# Designing a minibinder against a DUF669 domain-containing protein

The target was a DUF669 domain-containing protein from Atopobiaceae.

Target sequence: MQEVFSWDSKVDTTIDKPEYTPLAAGVYNFTVSKFERKRFNGSPKMKACPMAELQLTCTDATQEGTVFVRLYLCKQQVWKITHLFRSCALIPETGDQNADFPWDKIVGAHGMVKVKQREYNGKIYNDVDEFLSVQEQAHINVEKIKAQVHDAHPEYDDIEF

Starting binder sequence: SEKERNLFILAVIQFLVGKIYESLIDDAPKFAKPIRELIDILGDNPDDAEAMRKSLREKIKEIIEDLKKQGNEEKAKKFEKILEFLDKVQ

Predicted structure:
Amino acid sequence: MQEVFSWDSKVDTTIDKPEYTPLAAGVYNFTVSKFERKRFNGSPKMKACPMAELQLTCTDATQEGTVFVRLYLCKQQVWKITHLFRSCALIPETGDQNADFPWDKIVGAHGMVKVKQREYNGKIYNDVDEFLSVQEQAHINVEKIKAQVHDAHPEYDDIEF
Amino acid sequence: SEKERNLFILAVIQFLVGKIYESLIDDAPKFAKPIRELIDILGDNPDDAEAMRKSLREKIKEIIEDLKKQGNEEKAKKFEKILEFLDKVQ
Repeated sequence: MQEVFSWDSKVDTTIDKPEYTPLAAGVYNFTVSKFERKRFNGSPKMKACPMAELQLTCTDATQEGTVFVRLYLCKQQVWKITHLFRSCALIPETGDQNADFPWDKIVGAHGMVKVKQREYNGKIYNDVDEFLSVQEQAHINVEKIKAQVHDAHPEYDDIEF
Repeated sequence: SEKERNLFILAVIQFLVGKIYESLIDDAPKFAKPIRELIDILGDNPDDAEAMRKSLREKIKEIIEDLKKQGNEEKAKKFEKILEFLDKVQ
């Protein structure tokens, strides 16, 4: 298809507005950019329940993309909601049988996420593979920083506490 | 120059965060929040290394208090040395 056309050009009207560009599978920083409280109406395999609909702005050194996430407020999925809030450092890493999720703090929160790709009807979509714990985030970031410091200041290796 | 001093303090802060992380990684998830806050300090724009020093100082003090409450006096002493080193950097 040509980049430009004139007023009397024949055009392909099956082209719709561009969708979000899918990210390569991998680990990204994320910020929760949008949150809506919705209701899942149910299916043969899952009862009707509240549903959180989130948009994540995911970035790495070279890419930025939006990943959509649905989280169902049911016992079978509480672990995934827990991992999101832990990744954002909004709840303790230790378990609590009687905890609250601070949904009012989720927009603007940030963490790290492993993103995967899924193909459906010839199109590539992103899904969350897993939300990374703060310890996993620390390992990734601190190992990078240690390498940078060692390259710049190898004399610091001699300092002990 | 002031810019050179800022970069020097930033490098020291990055080094100390690495040492703090190594000391805490084995002590379980209860330090997850302080570790995350240290990562956030490093991820911020380094235009104000004295603000980063202040933030790191406050975090180290929190870690020291938590370690003392747990009875881990030996590791608390290590972090007191790290804090002292941070305060002496010029």

Every structure described here, and every gain, loss or lack of change, was computed rather than measured.

## Binder helices 1 and 4 at the target's C-terminal end

The first mutant combined A11N, K19E and I82N, and ranked far lower than the starting design. Binder A11 had grazed target V149, H153 and Y156. Binder K19 had formed a salt bridge with target E160 and, like I82, rested against target F161. The mutant could not be placed reliably on the target. Charge reversal near E160 and lost hydrophobic contact were plausible causes, but the substitutions were not tested separately.

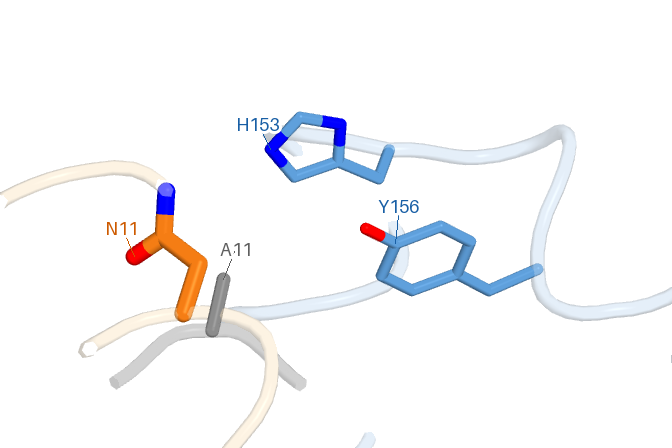
A11N beside target H153 and Y156, with the old side chain in gray, the new one in orange and target residues in blue. In every panel, a dashed line is a polar contact in that particular model; only those that persist from model to model count as bonds in the text.

I82M was predicted to be neutral and was not kept. Methionine lay against target F161 as isoleucine had, suggesting that either hydrophobic side chain could support the aromatic ring from helix 4.

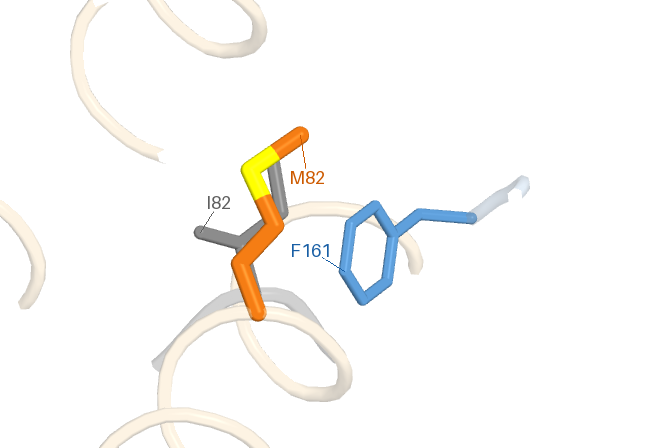
I82M beside target F161.

F8E, in helix 1, was predicted to improve binding and became the working design. Both phenylalanine and glutamate only skimmed target Y156, so the contacts did not explain the gain.

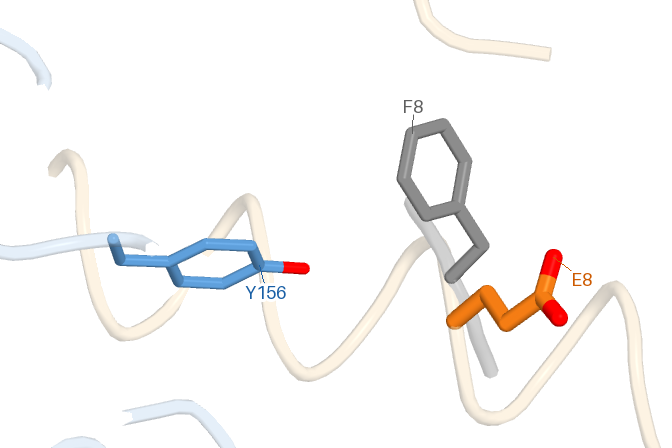
F8E with target Y156.

## Binder helix 2 near target E93, and the faces of helices 1 and 4

P29E ranked about level with the working design and was set aside. At the start of helix 2, proline had brushed target Q135, while glutamate lightly touched both Q135 and T94. Such loose contact may have left room for a charged side chain.

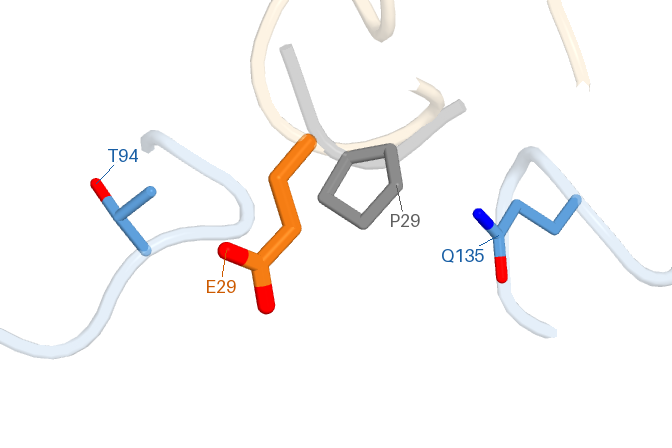
P29E near target T94 and Q135.

V12A was computed to be neutral and was not adopted. Shortening this helix 1 side chain reduced its contact with target Y156 to a light touch, while binder K19 gained a salt bridge with target E160. Either the valine contributed little, or the two effects offset each other.

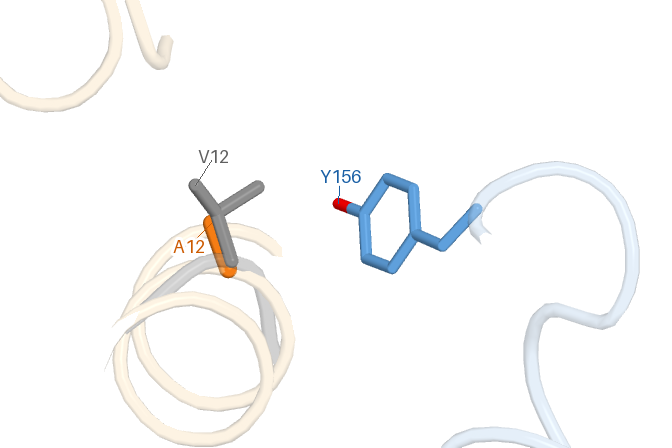
V12A next to target Y156.

The A32E mutant was expected to be a weaker binder. The small helix 2 alanine had fitted against target E93 and V134. Glutamate brought a negative charge close to that of E93, making repulsion the likely cause.

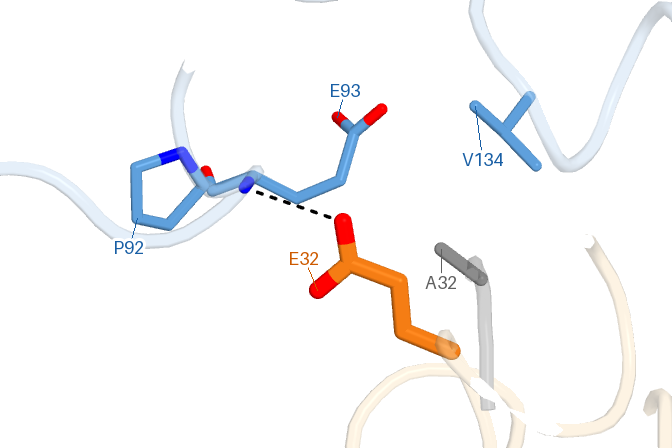
A32E among target P92, E93 and V134.

Together, Y21A, I82M and F85L were predicted to be beneficial, and all three entered the working design. In helix 1, Y21 had covered target A138, H139 and V142, whereas alanine scarcely reached V142. In helix 4, M82 and L85 both stayed against target F161, although L85 lacked the contact that F85 had made with target I159.

Elsewhere, binder Q14 left target I145 to lie against V149 and hydrogen-bond with Q148, and binder E22 settled against target K146. Binder V12 and K19 lost their close contact with target Y156 and F161, respectively. Smaller side chains may have let the helices seat differently. I82M had been neutral alone in the starting design, but no single substitution could be credited here.

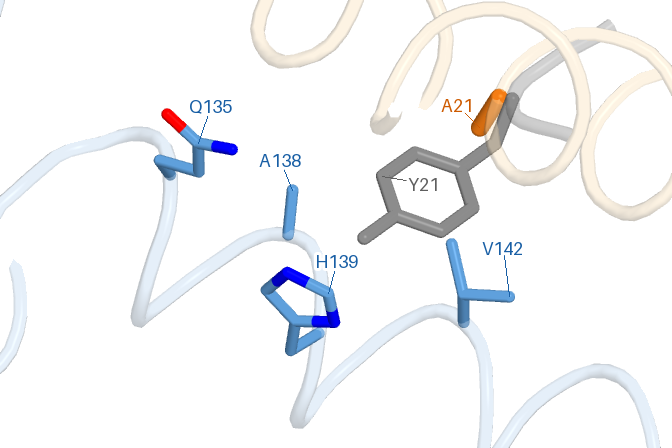
Y21A facing target Q135, A138, H139 and V142.

F15H was predicted to be strongly deleterious. From helix 1, phenylalanine had nestled among target V149, Y156, I159 and F161, and with histidine no dependable binding arrangement emerged. The smaller, more polar ring was probably a poor match for this hydrophobic cluster.

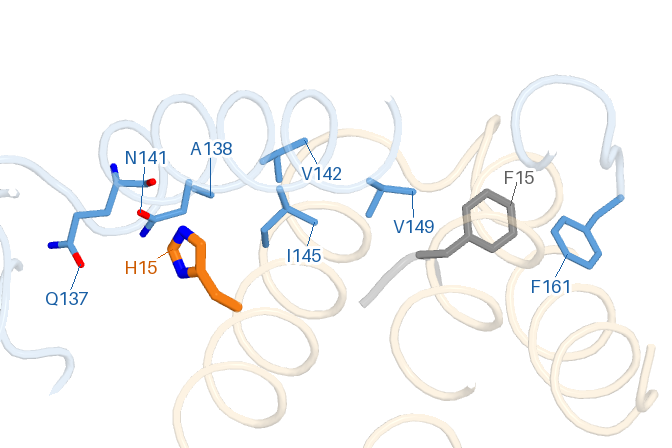
F15H laid onto the earlier design's pose, with target Q137, A138, N141, V142, I145, V149 and F161.

V12L left the ranking essentially unchanged and was not retained. Valine now only grazed target Y156, and leucine did the same. Together with V12A, this suggested that side-chain size mattered little among the aliphatic residues tried here.

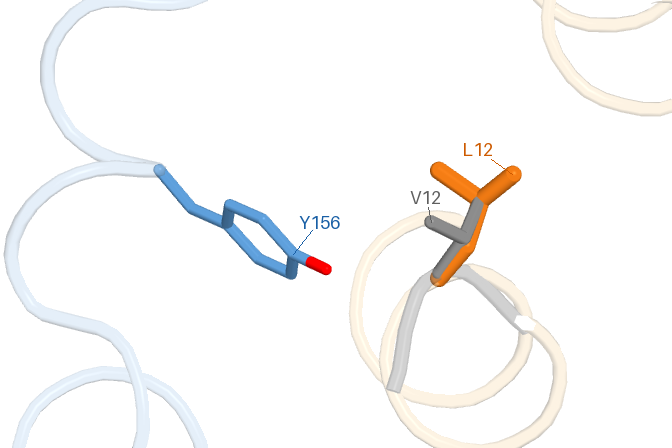
V12L beside target Y156.

K78D, in helix 4, was predicted to be neutral, and lysine stayed. It had leaned on target F161, which the shorter aspartate hardly reached. Neither that contact nor the positive charge appeared essential.

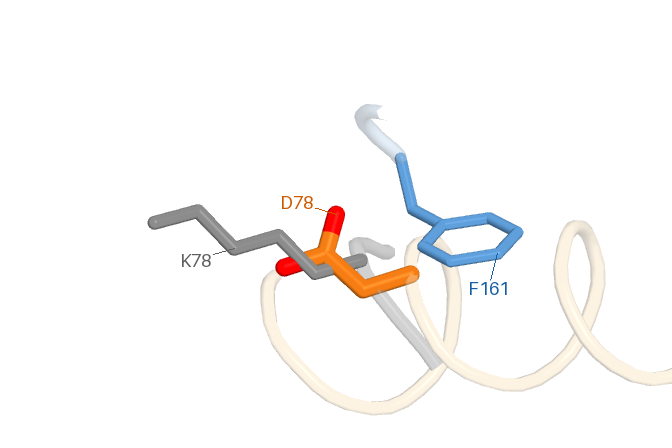
K78D near target F161.

## Binder helix 2 along target H110, N141 and I145

R36K was computed to be favorable and joined the working design. Arginine had hydrogen-bonded to the backbone of target S87, C88 and H110, and also to the side chains of H110 and Q137. Lysine kept the bonds to the S87 and H110 backbone and to Q137, and still lay against target C88, A89, H110 and V134. The gain therefore came despite lost hydrogen bonds. Lysine's compact charged tip may have fitted more easily among the backbone carbonyls, though the contacts did not establish this.

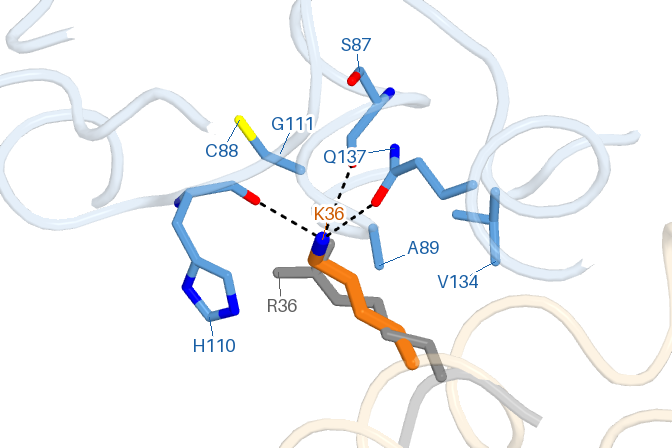
R36K with target S87, C88, A89, H110, G111, V134 and Q137.

I39Q was predicted to impair binding. Isoleucine had rested against target N141, and glutamine preserved that contact while adding a hydrogen bond to it. A polar group must shed water to enter an interface, and the new bond may not have repaid that cost.

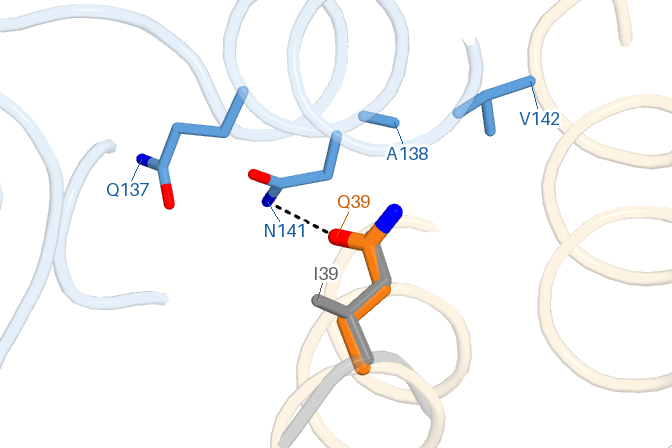
I39Q beside target Q137, A138, N141 and V142.

The mutant carrying Q14F, A28E and L42Y ranked lower than the working design. Binder F14 gave up glutamine's hydrogen bond to target Q148 and only brushed I145 and V149. In the binder's loop, A28 had sat against target Q135, but glutamate found no lasting partner. Binder Y42 retained leucine's contact with target I145 and added a hydrogen bond to Q148. Meanwhile, binder E22 no longer lay against target K146, and binder K36 lost its bond to the target S87 backbone. The losses apparently outweighed the new bond, although no one substitution could be blamed.

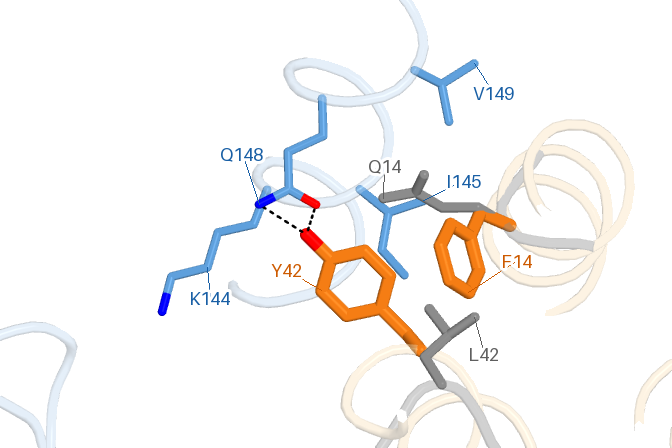
L42Y and Q14F with target K144, I145, Q148 and V149.

## Binder helix 1 and its turn into helix 2

The combination of Q14D, V17A and P29N was computed to be highly unfavorable. Binder D14 met target I145 instead of Q148 and V149, A17 lost valine's faint contact with I145, and N29 lay against target T94 where proline had met E93. The binder shifted, losing the close contacts of its E22 and A32 with target K146 and V134, as well as the bond from K36 to the target S87 backbone. The disturbance thus spread beyond the substituted sites, and its source could not be assigned from this mutant.

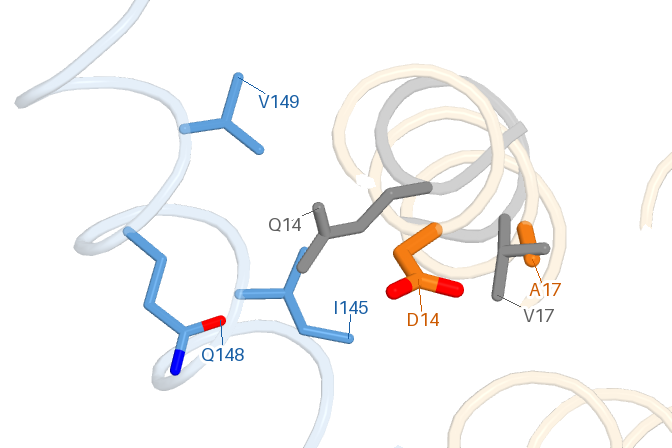
Q14D and V17A near target I145, Q148 and V149.

With A28V, the design was expected to bind about as well as before, and alanine was retained. Valine kept the loop's contact with target Q135 and also reached E93. Extra nonpolar surface presumably offered little beside these polar residues.

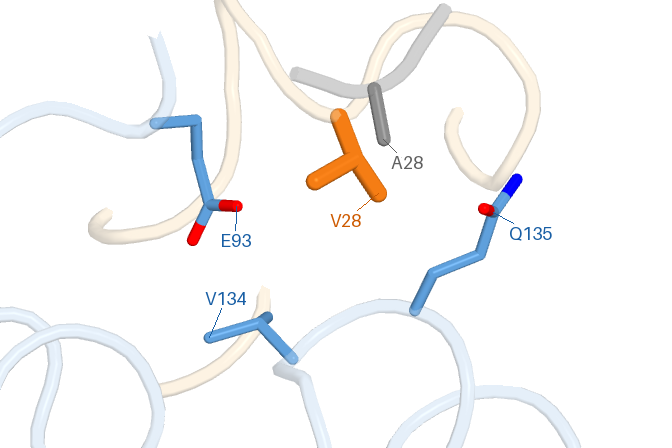
A28V beside target E93, V134 and Q135.

A11G, F15W and D40Y were jointly predicted to be deleterious. Binder A11 had fitted against target H153 and Y156, which glycine hardly touched. Binder W15 met the same target residues as phenylalanine, namely V149, Y156, I159 and F161. In helix 2, Y40 stayed against target H110 but lacked aspartate's hydrogen bond to it. That missing bond, tryptophan's bulk or glycine's small size and poor helix propensity could each have contributed.

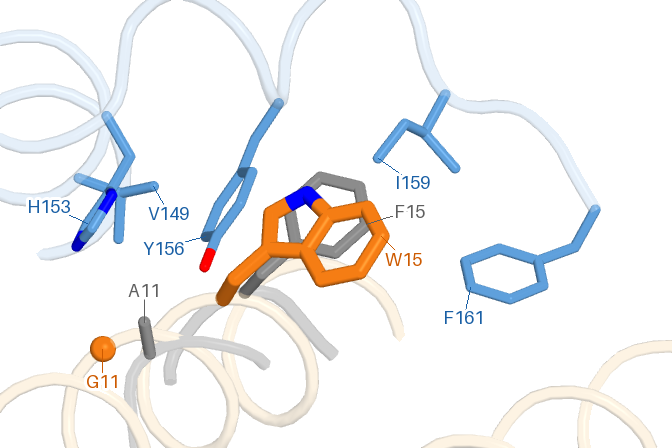
F15W and A11G with target V149, H153, Y156, I159 and F161.

I25T was expected to give a much weaker binder. In helix 1, isoleucine had lain across target A138, H139 and V142, whereas threonine merely brushed Q135. The binder moved: its Q14 exchanged target Q148 and V149 for I145, its V12 replaced A11 against target H153, and its F15 reached target V142. The larger, wholly nonpolar isoleucine probably helped hold the entire helix in register.

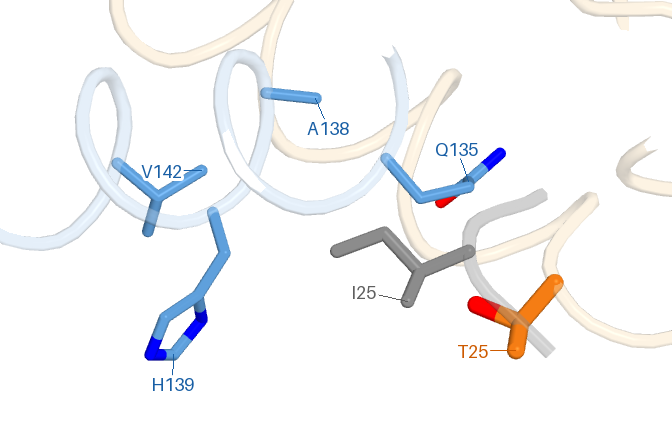
I25T facing target Q135, A138, H139 and V142.

P29N on its own ranked far lower than the working design. Asparagine kept proline's contact with target E93 and also touched and hydrogen-bonded to T94. Farther away, binder K19 gained contact with target F161, but binder Q14 lost target Q148 and V149, and binder E22 lost target V142. This substitution might therefore have been enough to account for the earlier result with Q14D and V17A. Because P29E had been neutral in an earlier working design, loss of proline alone was an incomplete explanation. The cost may have been specific to asparagine or to the later interface.

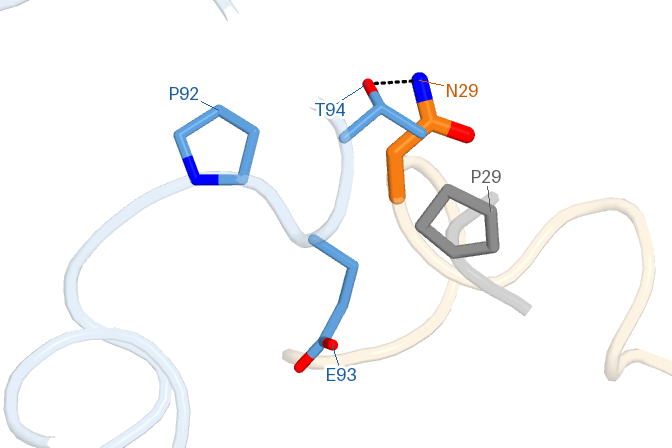
P29N next to target P92, E93 and T94.

## The interface as a whole

The best design carried F8E, Y21A, R36K, I82M and F85L. It ranked far higher than the starting design, and its interface was predicted with confidence.

Final binder sequence: SEKERNLEILAVIQFLVGKIAESLIDDAPKFAKPIKELIDILGDNPDDAEAMRKSLREKIKEIIEDLKKQGNEEKAKKFEKMLELLDKVQ

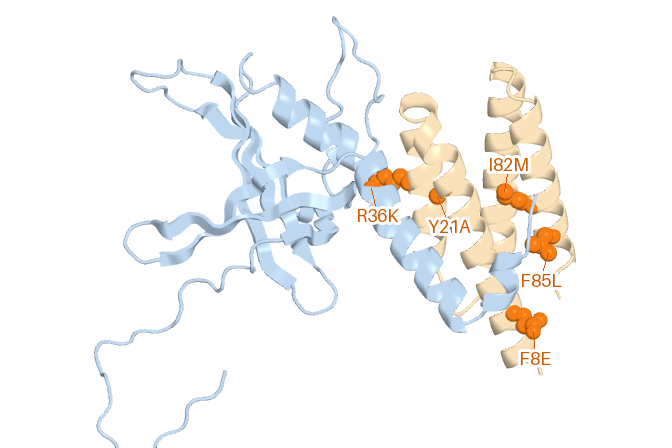
The whole final complex, with the target in pale blue, the binder in pale orange and side chains that differ from the start as orange spheres.

The predictions favored hydrophobic anchors on binder helix 1: F15 among target V149, Y156, I159 and F161, and I25 against target A138, H139 and V142. Binder L16, M82 and L85 added nonpolar surface around target F161. On helix 2, the predictions favored a small A32 beside target E93, a nonpolar I39 against target N141, and lysine over arginine at position 36, bonding to the backbone of target S87 and H110. Glutamate was preferred at binder position 8, for no evident structural reason.

Support for binder A11, A21 and L85, and for the hydrogen bonds from binder Q14 to target Q148 and binder D40 to target H110, was less direct, since these positions changed only in combinations. Binder positions 12, 28 and 78 tolerated the single substitutions tried.

The predictions argued against making binder positions 15, 25 or 39 more polar, placing an acid at 32, or introducing asparagine at 29. They favored preserving the hydrophobic fit over adding hydrogen bonds at its expense.